User: The target is the UPF0111 protein PH0637 from Pyrococcus horikoshii: MIKMQVWKKLFAKSPFKPLIRHAEVVVQTVETLEKALDSWARGDYENMKEYAKKVDDLEDIADKIKSELRDSITSKLLMPVQRTDILEYLHMQDKIADAAEDTAKWLLIKRNLDSIPNDIKDIILKMGKESIKAAKLVYEAIKQLDNVLESGFAEKEIKKEYKIIKQIEEVESKIDGLDSKLMEIVFTSELDWKDGLYILNIARTLSNISDKAKDTAERIRVLMNK

The starting design is an antibody Fv: VH: QVQLVQSGAEVKKPGASVKVSCETSGYTFTRYGISWVRQAPGHGLEWMGWISAYNGRTNYAQKLQGRVTMTTDTSTSTAYMELRSLRSDDTAVYYCARTSYLPGDYVRFDYWGQGTLVTVSS VL: DIQMTQSPSSVSASVGDRVTITCRASQGISSYLAWFQHKPGKAPKLLIYKASTLESGVPSRFSGSGSGTDFTLTISSLQPEDFATYYCQQYNTWPYTFGQGTRLEIK

Structure prediction before any mutation:
Amino acid sequence: MIKMQVWKKLFAKSPFKPLIRHAEVVVQTVETLEKALDSWARGDYENMKEYAKKVDDLEDIADKIKSELRDSITSKLLMPVQRTDILEYLHMQDKIADAAEDTAKWLLIKRNLDSIPNDIKDIILKMGKESIKAAKLVYEAIKQLDNVLESGFAEKEIKKEYKIIKQIEEVESKIDGLDSKLMEIVFTSELDWKDGLYILNIARTLSNISDKAKDTAERIRVLMNK
Amino acid sequence: QVQLVQSGAEVKKPGASVKVSCETSGYTFTRYGISWVRQAPGHGLEWMGWISAYNGRTNYAQKLQGRVTMTTDTSTSTAYMELRSLRSDDTAVYYCARTSYLPGDYVRFDYWGQGTLVTVSS
Amino acid sequence: DIQMTQSPSSVSASVGDRVTITCRASQGISSYLAWFQHKPGKAPKLLIYKASTLESGVPSRFSGSGSGTDFTLTISSLQPEDFATYYCQQYNTWPYTFGQGTRLEIK
């Protein structure tokens, strides 16, 4: 409490503002991936390809922001938050964008989706929607951490933070359920093995978005511990 | 109004080919696919294949692979189905039907052509 | 290929009767099932899609239910214009396949 008031008076910048800026780009990356997934499910390869290219460009921007933040963080004994904790958070948050790019790369591999059953496409779209929700909740969580800092770690603001973290965990659990359902369909249907491998790898990259969102949420818990 | 108007009845000898046209109107041709379905006398409906009017991709029933070709002409909003090496059991009424690309709740075969009788006899 | 099996193959009924037709898929198709009405000399007509959604302009006496492998078409009060052959069709997995048909005849 007192450390945070001293921090504000001695330093002009919150350490969380740059993390919020990075999170905005991560959300844009994942939202663009949703457009790629929608085009993919419709069999619209050319629009899917354009959105996948934009996902790659946005991931590059997220990498640049990460590098700028890493370069600009200075080591000081009076910091209320350890430099290594900020960098570990940034690493996990950046992995969300990396996972979204991985998904986009897999979408590009198959031009003709006629052999993919509609129930499989529906599950993939649901996983994508839930993964995007997880990324947006990470953005809300880092914004709320800034509110916790500004309030001097008021219990009311900490409770709001834990509520968001809980929502991220619930979304991750829902994606695990969808992944299990998809696995069962792929292995119990007469789907070609290459199509099965293709679908399961897309699902893995989507699950990784939510897994990294959950990992990022755990890093918020570390950041709240002074 | 959505309409699919097919070419007229044809009589063919075994070994010949037939090309049936399906001229569409009342919607954006390139936003849908066209399926071809046939019905032999005394039999049920048989799906033959599908073509995307967007990009020309096709998917044919395995039974007909190598004998069927489906094409589109976007300038006339017309789909074509050509069946080669005709046999007497290819005698049927051939239908075109509009088919959605999209998964989920979209209607698959919502508008149909009037049908084209193809008779294969020696 | 997914086989679609309809039951019964034919049914005789009177105007006003309730008629039920079933359709079974050889593997799961979720809710990607359509029902068609086919009268001689006319094109097939879409009645129901996504297992239970009524196509625009189709009378409310038609209804569909089911998911997975077992599906039902119901006509709650048969009308003279309903005498036709009815087909189910799965559109989950290529190739899209039809049931063998159920012929609904006047008693």
């Amino acid at each position: 409490m007192i450390k945070m008031q001293v921090w504000k008076k001695l330093f002009a910048k919150s350490p969380f503002k740059p993390l919020i800026r990075h999170a905005e780009v991560v959300v844009q990356t994942v939202e663009t991936l949703e457009k790629a997934l929608d085009s993919w499910a419709r069999g619209d390869y050319e629009n899917m390809k354009e959105y996948a290219k934009k996902v790659d460009d946005l991931e590059d921007i997220a990498d640049k922001i990460k590098s700028e933040l890493r370069d600009s963080i200075t080591s000081k004994l009076l910091m209320p938050v350890q430099r290594t904790d900020i960098l570990e958070y940034l690493h996990m948050q950046d992995k969300i964008a990396d996972a979204a790019e991985d998904t986009a790369k897999w979408l590009l591999i198959k031009r003709n989706l006629d052999s993919i059953p509609n129930d499989i496409k529906d599950i993939i779209l649901k996983m994508g929607k839930e993964s995007i929700k997880a990324a947006k909740l990470v953005y809300e969580a880092i914004k709320q951490l800034d509110n916790v800092l500004e309030s001097g770690f008021a219990e009311k603001e900490i409770k709001k933070e834990y509520k968001i973290i809980k929502q991220i965990e619930e979304v991750e659990s829902k994606i695990d359920g969808l992944d299990s359902k998809l696995m069962e369909i792929v292995f119990t249907s007469e789907l070609d093995w290459k199509d099965g491998l293709y679908i399961l790898n897309i699902a893995r990259t989507l699950s990784n978005i939510s897994d990294k969102a959950k990992d990022t949420a755990e890093r918020i818990r570390v950041l709240m511990n002074k | 109004q959505v309409q699919l108007v097919q070419s007229g009845a044809e009589v063919k000898k075994p070994g010949a080919s037939v090309k049936v046209s399906c001229e569409t109107s009342g919607y954006t041709f390139t936003r849908y696919g066209i399926s071809w379905v046939r019905q032999a006398p005394g039999h049920g409906l048989e799906w033959m294949g599908w073509i995307s009017a967007y990009n020309g991709r096709t998917n044919y029933a395995q039974k007909l692979q190598g004998r069927v070709t489906m094409t589109t002409d976007t300038s006339t909003s017309t789909a074509y189905m050509e069946l080669r090496s005709l046999r007497s059991d290819d005698t049927a009424v051939y239908y075109c039907a509009r088919t959605s690309y999209l998964p989920g709740d979209y209607v698959r075969f919502d508008y149909w052509g009037q049908g084209t009788l193809v008779t294969v006899s020696s | 290929d997914i086989q679609m099996t309809q039951s019964p193959s034919s049914v005789s009924a009177s105007v006003g009767d309730r008629v039920t037709i079933t359709c079974r898929a050889s593997q799961g198709i979720s809710s990607y099932l359509a029902w068609f009405q086919h009268k001689p000399g006319k094109a097939p007509k879409l009645l129901i899609y996504k297992a239970s959604t009524l196509e625009s302009g189709v009378p409310s006496r038609f209804s569909g239910s089911g998911s997975g492998t077992d599906f039902t078409l119901t006509i709650s009060s048969l009308q003279p214009e309903d005498f036709a052959t009815y087909y189910c069709q799965q559109y989950n997995t290529w190739p899209y396949t039809f049931g063998q048909g159920t012929r609904l005849e006047i008693k």

How does it sit on the target?

Reply: Numbering each chain sequentially, light Tyr32, Tyr91 and Asn92 gather around target Asn118 and Asp119. Heavy Trp50 and light Trp94 rest against target Asp114, while heavy Tyr54, Leu102 and Pro103 meet target Asp44, Arg42 and Ala41, respectively. Every structure and effect on binding here comes from computation, not experiment.

User: Heavy Arg57 lies against target Asn112, and light Gln27 grazes target Ser189 and Glu190. Does heavy R57Q with light Q27L leave binding better or worse?

Reply: Neither; predicted binding is about equal, so the starting design stays. Heavy Gln57 hydrogen-bonds to target Asn112 and Asp114, and light Leu27 leans on target Glu190. Light Trp94 loses its hydrogen bond to the target's Asp114 backbone, perhaps offsetting these gains.

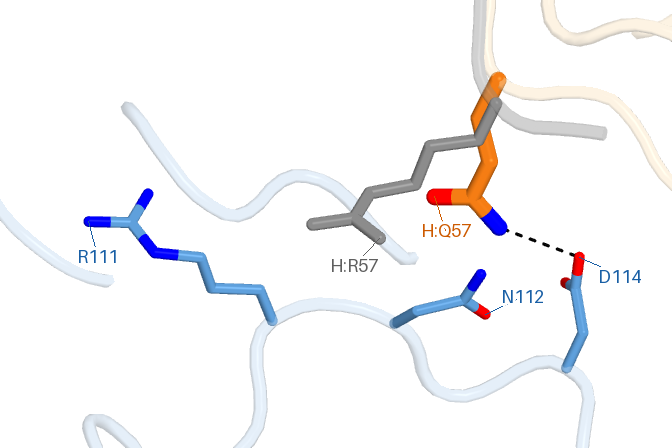
Heavy R57Q is shown with the old side chain gray, the new one orange, and target Arg111, Asn112 and Asp114 blue. Dashes in these pictures mark polar contacts in a single prediction; some don't hold up in repeat predictions, and the text doesn't count them.

User: Heavy Tyr106 and light Lys50 have no lasting target contact, while light Trp94 holds target Asp114. Does the variant with heavy Y106W and light K50Y/W94F gain or lose affinity?

Reply: It gains a great deal of predicted affinity and becomes the best design so far. Heavy Trp106 brushes target Asp122, light Tyr50 makes no stable contact, and light Phe94 covers target Asp114 without the hydrogen bond. New hydrogen bonds join heavy Tyr54 to target Asn47 and light Ser30 to target Asp119. The loops may settle better overall, but no single edit can be credited.

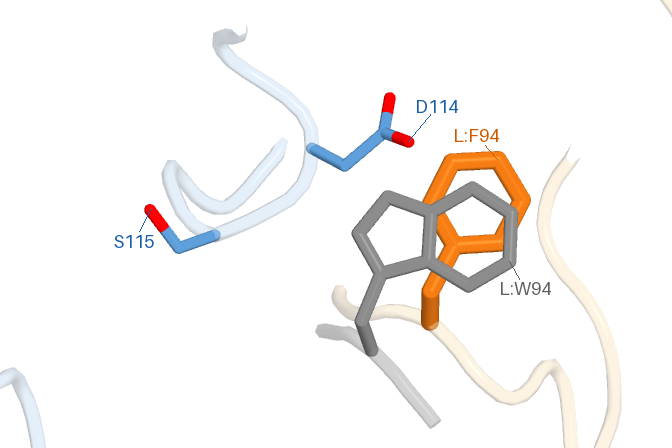
Light W94F is shown beside target Asp114 and Ser115.

User: Heavy Arg57 now forms a salt bridge with target Asp114, heavy Asn59 hydrogen-bonds to it, and light Gln27 rests on target Glu190. Could heavy R57N/N59Y with light Q27Y weaken the interaction?

Reply: Yes, it is predicted to weaken slightly, so these edits are dropped. Light Tyr27 hydrogen-bonds to target Glu190, but both new heavy residues only skim target Asp114. Depriving that carboxylate of both polar partners may outweigh the gain.

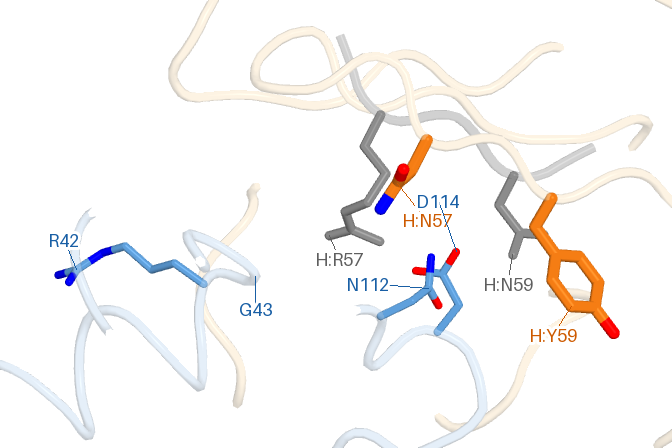
Heavy R57N/N59Y is shown near target Asn112 and Asp114.

User: Light Ser30 hydrogen-bonds to target Asp119, and light Tyr50 has no steady partner. What does light S30Y/Y50K do to affinity?

Reply: It reduces predicted affinity and is not kept. Light Tyr30 lies against target Asp119 and Ile185 without the hydrogen bond, and light Lys50 grazes target Asp122. A small hydroxyl may suit Asp119 better than a bulky ring.

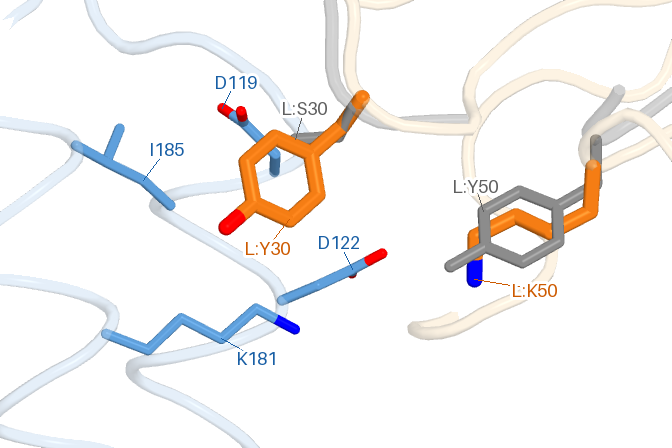
Light S30Y/Y50K is shown with target Asp119, Asp122 and Ile185.

User: Would heavy R31D with light Q27R/A34N/Y50K raise or lower binding? Of the old residues, only light Gln27 steadily touches the target, at Glu190.

Reply: It is expected to raise it slightly, making this the best design so far. Light Arg27 forms a salt bridge with target Glu190, heavy Asp31 brushes target Arg42, and light Lys50 brushes target Asp122. Light Asn34 has no lasting contact. Pairing opposite charges plausibly helps, though the edits are not separated.

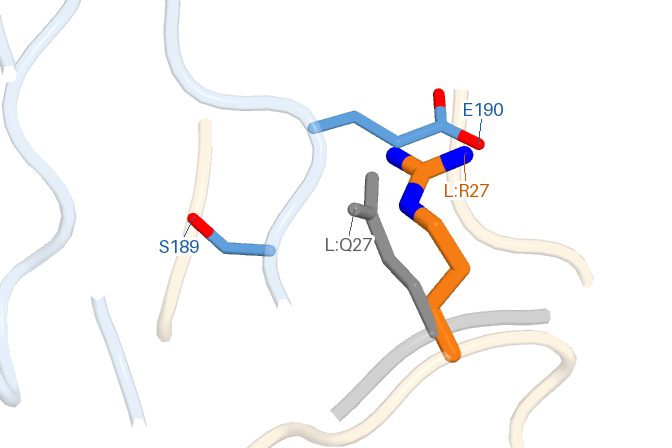
Light Q27R is shown beside target Ser189 and Glu190.

User: Light Arg27 holds that salt bridge, while heavy Val107 and light Asn34 lack steady target contacts. Would heavy V107E with light R27Q/N34A make a stronger or weaker binder?

Reply: Weaker, as modelled, so it is set aside. Heavy Glu107 only skims target Asn118, and light Gln27 touches target Glu190 without a salt bridge. Losing that pairing, or adding negative charge near an acidic patch, could be responsible.

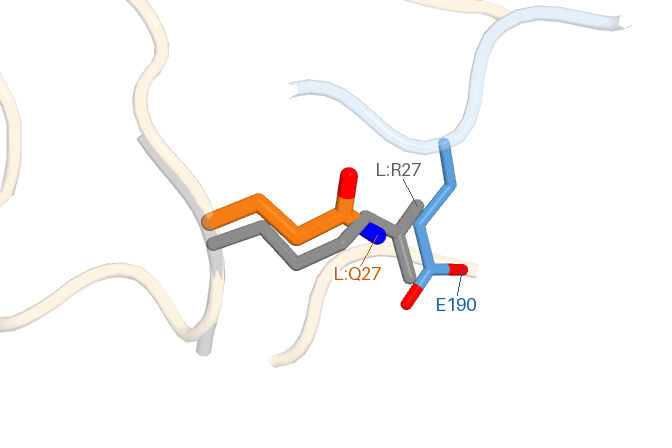
Light R27Q is shown against target Glu190.

User: Heavy Pro103 rests on target Leu125. Does heavy P103F, again with light R27Q/N34A, bind better or worse than the best design so far?

Reply: Worse, by prediction, and it is dropped. Heavy Phe103 contacts target Ala41 and Leu125, while the salt bridge to target Glu190 again disappears. Proline may help shape CDR-H3, but the shared light edits could equally explain the loss.

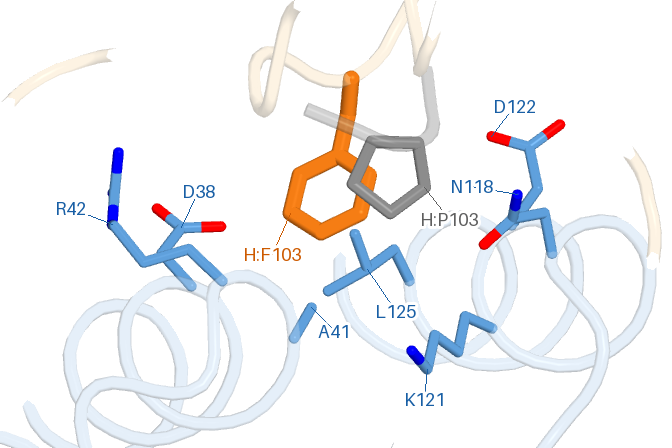
Heavy P103F is shown among target Ala41, Arg42 and Leu125.

User: Light Thr93 just reaches target Pro117, and light Asn34 has no target partner. Does light N34A/T93Y gain or lose affinity?

Reply: Neither; computed affinity is about unchanged, and neither edit is kept. Light Tyr93 settles on target Pro117, but light Phe94 slips off target Asp114 and heavy Asn55 loses a hydrogen bond to target Gly43, possibly cancelling the benefit.

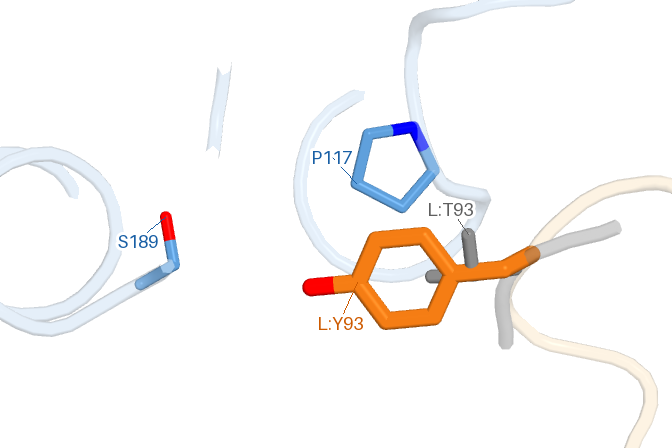
Light T93Y is shown near target Pro117 and Ser189.

User: Heavy Leu102 grazes target Arg42, and light Arg27 still pairs with target Glu190. Could heavy L102Y with light R27Q/N34A weaken the interaction?

Reply: Yes, weaker binding is predicted, so it is discarded. Heavy Tyr102 lies against target Arg42, but light Gln27 hardly reaches target Glu190. Three weaker variants now share light R27Q/N34A, which casts suspicion on that pair.

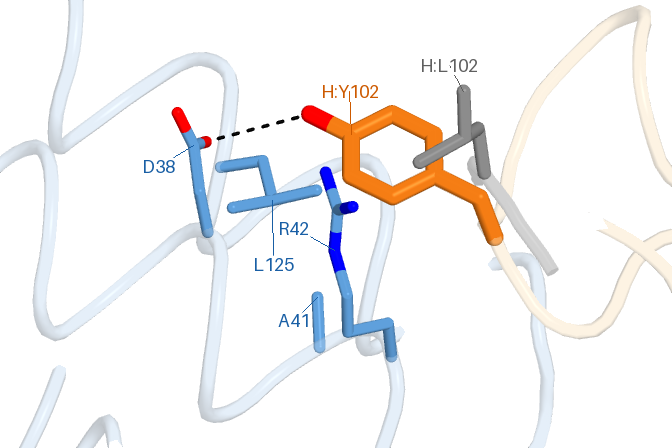
Heavy L102Y is shown with target Ala41 and Arg42.

User: What does light R27Q/S31D/T93W do to affinity? Light Arg27 has its salt bridge, Ser31 has no stable contact, and Thr93 skims target Pro117.

Reply: It raises predicted affinity and becomes the best design so far. Light Trp93 spreads across target Pro117, Ser189 and Leu191, light Gln27 hydrogen-bonds to the target's Glu190 backbone, and light Asp31 finds no steady partner. The broad indole plausibly suits this largely nonpolar patch, though its contribution is not isolated.

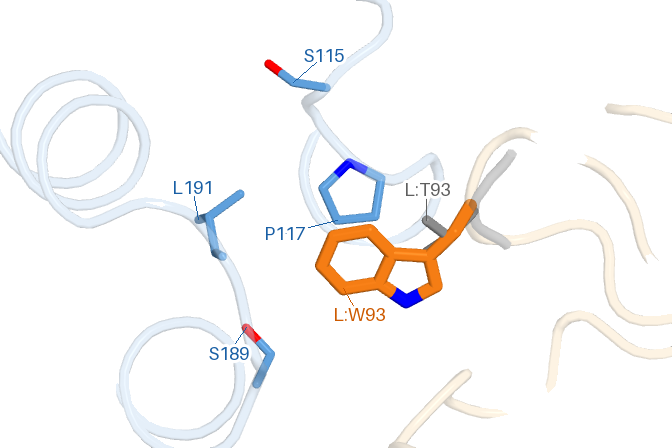
Light T93W is shown with target Pro117, Ser189 and Leu191.

User: Light Phe94 covers target Asp114, while light Gly28 and Asn34 lack lasting contacts. Would light G28S/N34A/F94Y raise or lower binding?

Reply: Neither; binding is expected to stay similar, so nothing carries forward. Light Tyr94 still covers target Asp114, and light Ser28 and Ala34 engage nothing steadily. The added hydroxyls seem to offer little.

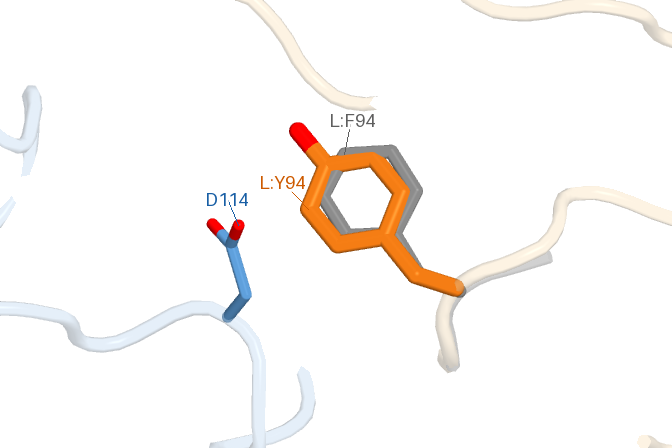
Light F94Y is shown beside target Asp114.

User: Heavy Leu102 still only grazes target Arg42. Would heavy L102K make a stronger or weaker binder?

Reply: Neither; modelled binding is comparable, and leucine stays. Heavy Lys102 has no stable contact, and heavy Pro103 loses touch with target Ala41 and Arg42, suggesting those contacts matter little.

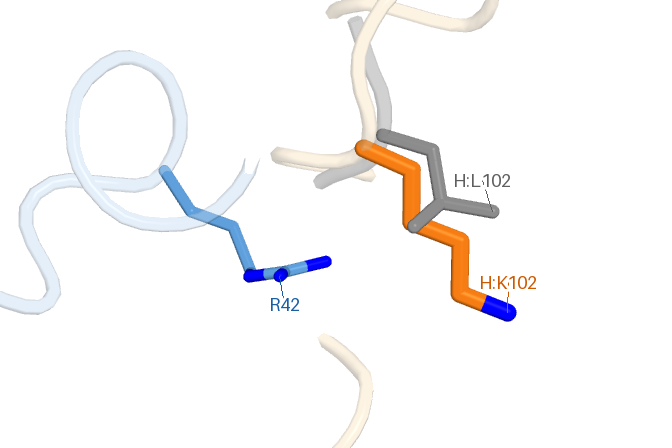
Heavy L102K is shown near target Arg42.

User: Heavy Gly56 has no target partner, and light Phe94 rests on target Asp114. Does heavy G56K with light F94Y leave binding better or worse?

Reply: Predicted binding is about equal, so neither is adopted. Heavy Lys56 finds no partner, and light Tyr94 stays on target Asp114. Heavy Arg57 loses its salt bridge there, apparently at little cost.

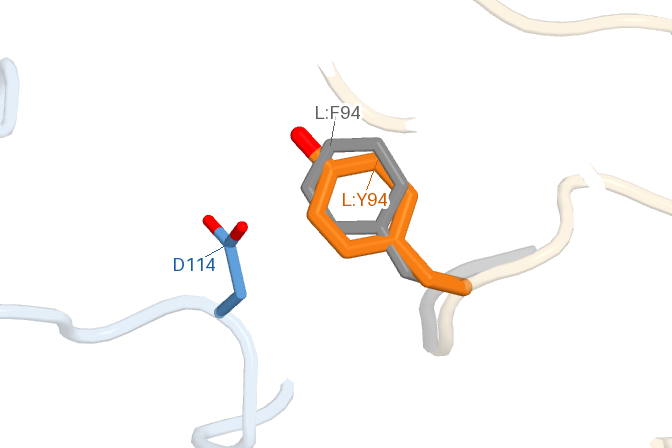
Light F94Y is shown against target Asp114.

User: Light Trp93 spans target Pro117, Ser189 and Leu191, beside light Phe94 on target Asp114. Does light W93Y/F94Y gain or lose affinity?

Reply: Neither; predicted affinity is about the same, and the best design so far stands. Light Tyr93 retains only target Pro117, and light Tyr94 keeps target Asp114. The contacts do not explain why less coverage costs so little, though a ring on Pro117 may suffice here.

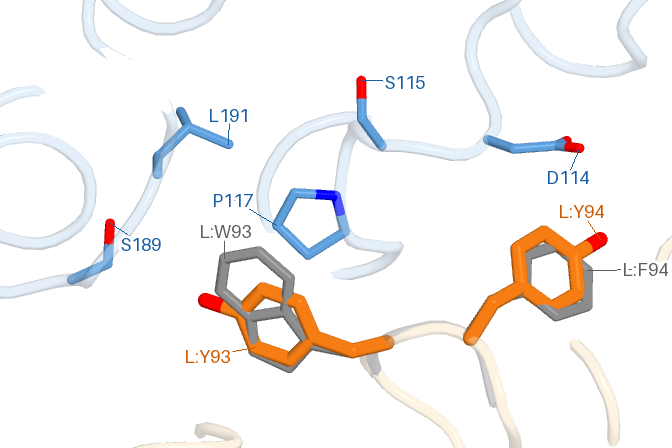
Light W93Y/F94Y is shown with target Asp114, Pro117, Ser189 and Leu191.

User: Which design is best overall?

Reply: The one carrying heavy R31D/Y106W and light S31D/A34N/T93W/W94F, predicted to bind far better than the start: VH: QVQLVQSGAEVKKPGASVKVSCETSGYTFTDYGISWVRQAPGHGLEWMGWISAYNGRTNYAQKLQGRVTMTTDTSTSTAYMELRSLRSDDTAVYYCARTSYLPGDWVRFDYWGQGTLVTVSS VL: DIQMTQSPSSVSASVGDRVTITCRASQGISDYLNWFQHKPGKAPKLLIYKASTLESGVPSRFSGSGSGTDFTLTISSLQPEDFATYYCQQYNWFPYTFGQGTRLEIK

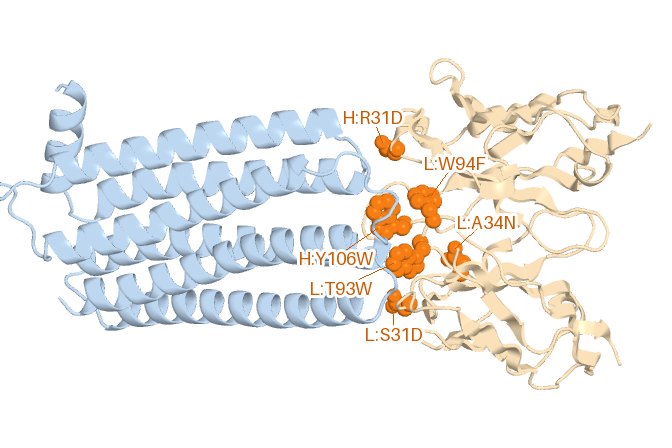
The final complex is shown with the target pale blue, the binder pale orange, and side chains that differ from the start as orange spheres.

User: What does this target want from a binder?

Reply: The predictions favor hydrogen-bonding partners around target Asn118, Asp119 and Asp122, supplied by light Ser30, Tyr32, Asn92, Tyr96 and the Tyr91 backbone. In the final model, heavy Trp106 also bonds to target Asp122 and lies against target Ala41, Asn118 and Lys121. Heavy Tyr54 bonds to target Asp44 and Asn47, and heavy Tyr101 holds target Arg42.

They also favor an aromatic ring at light 93 over target Pro117 and another at light 94 against target Asp114, with tyrosine tolerated at both. Polar side chains at heavy 57 and 59 complete the cover of Asp114.

They disfavor replacing both of those polar partners, a bulky ring at light 30, and light R27Q/N34A in designs with light Thr93, although each warning rests on combined edits.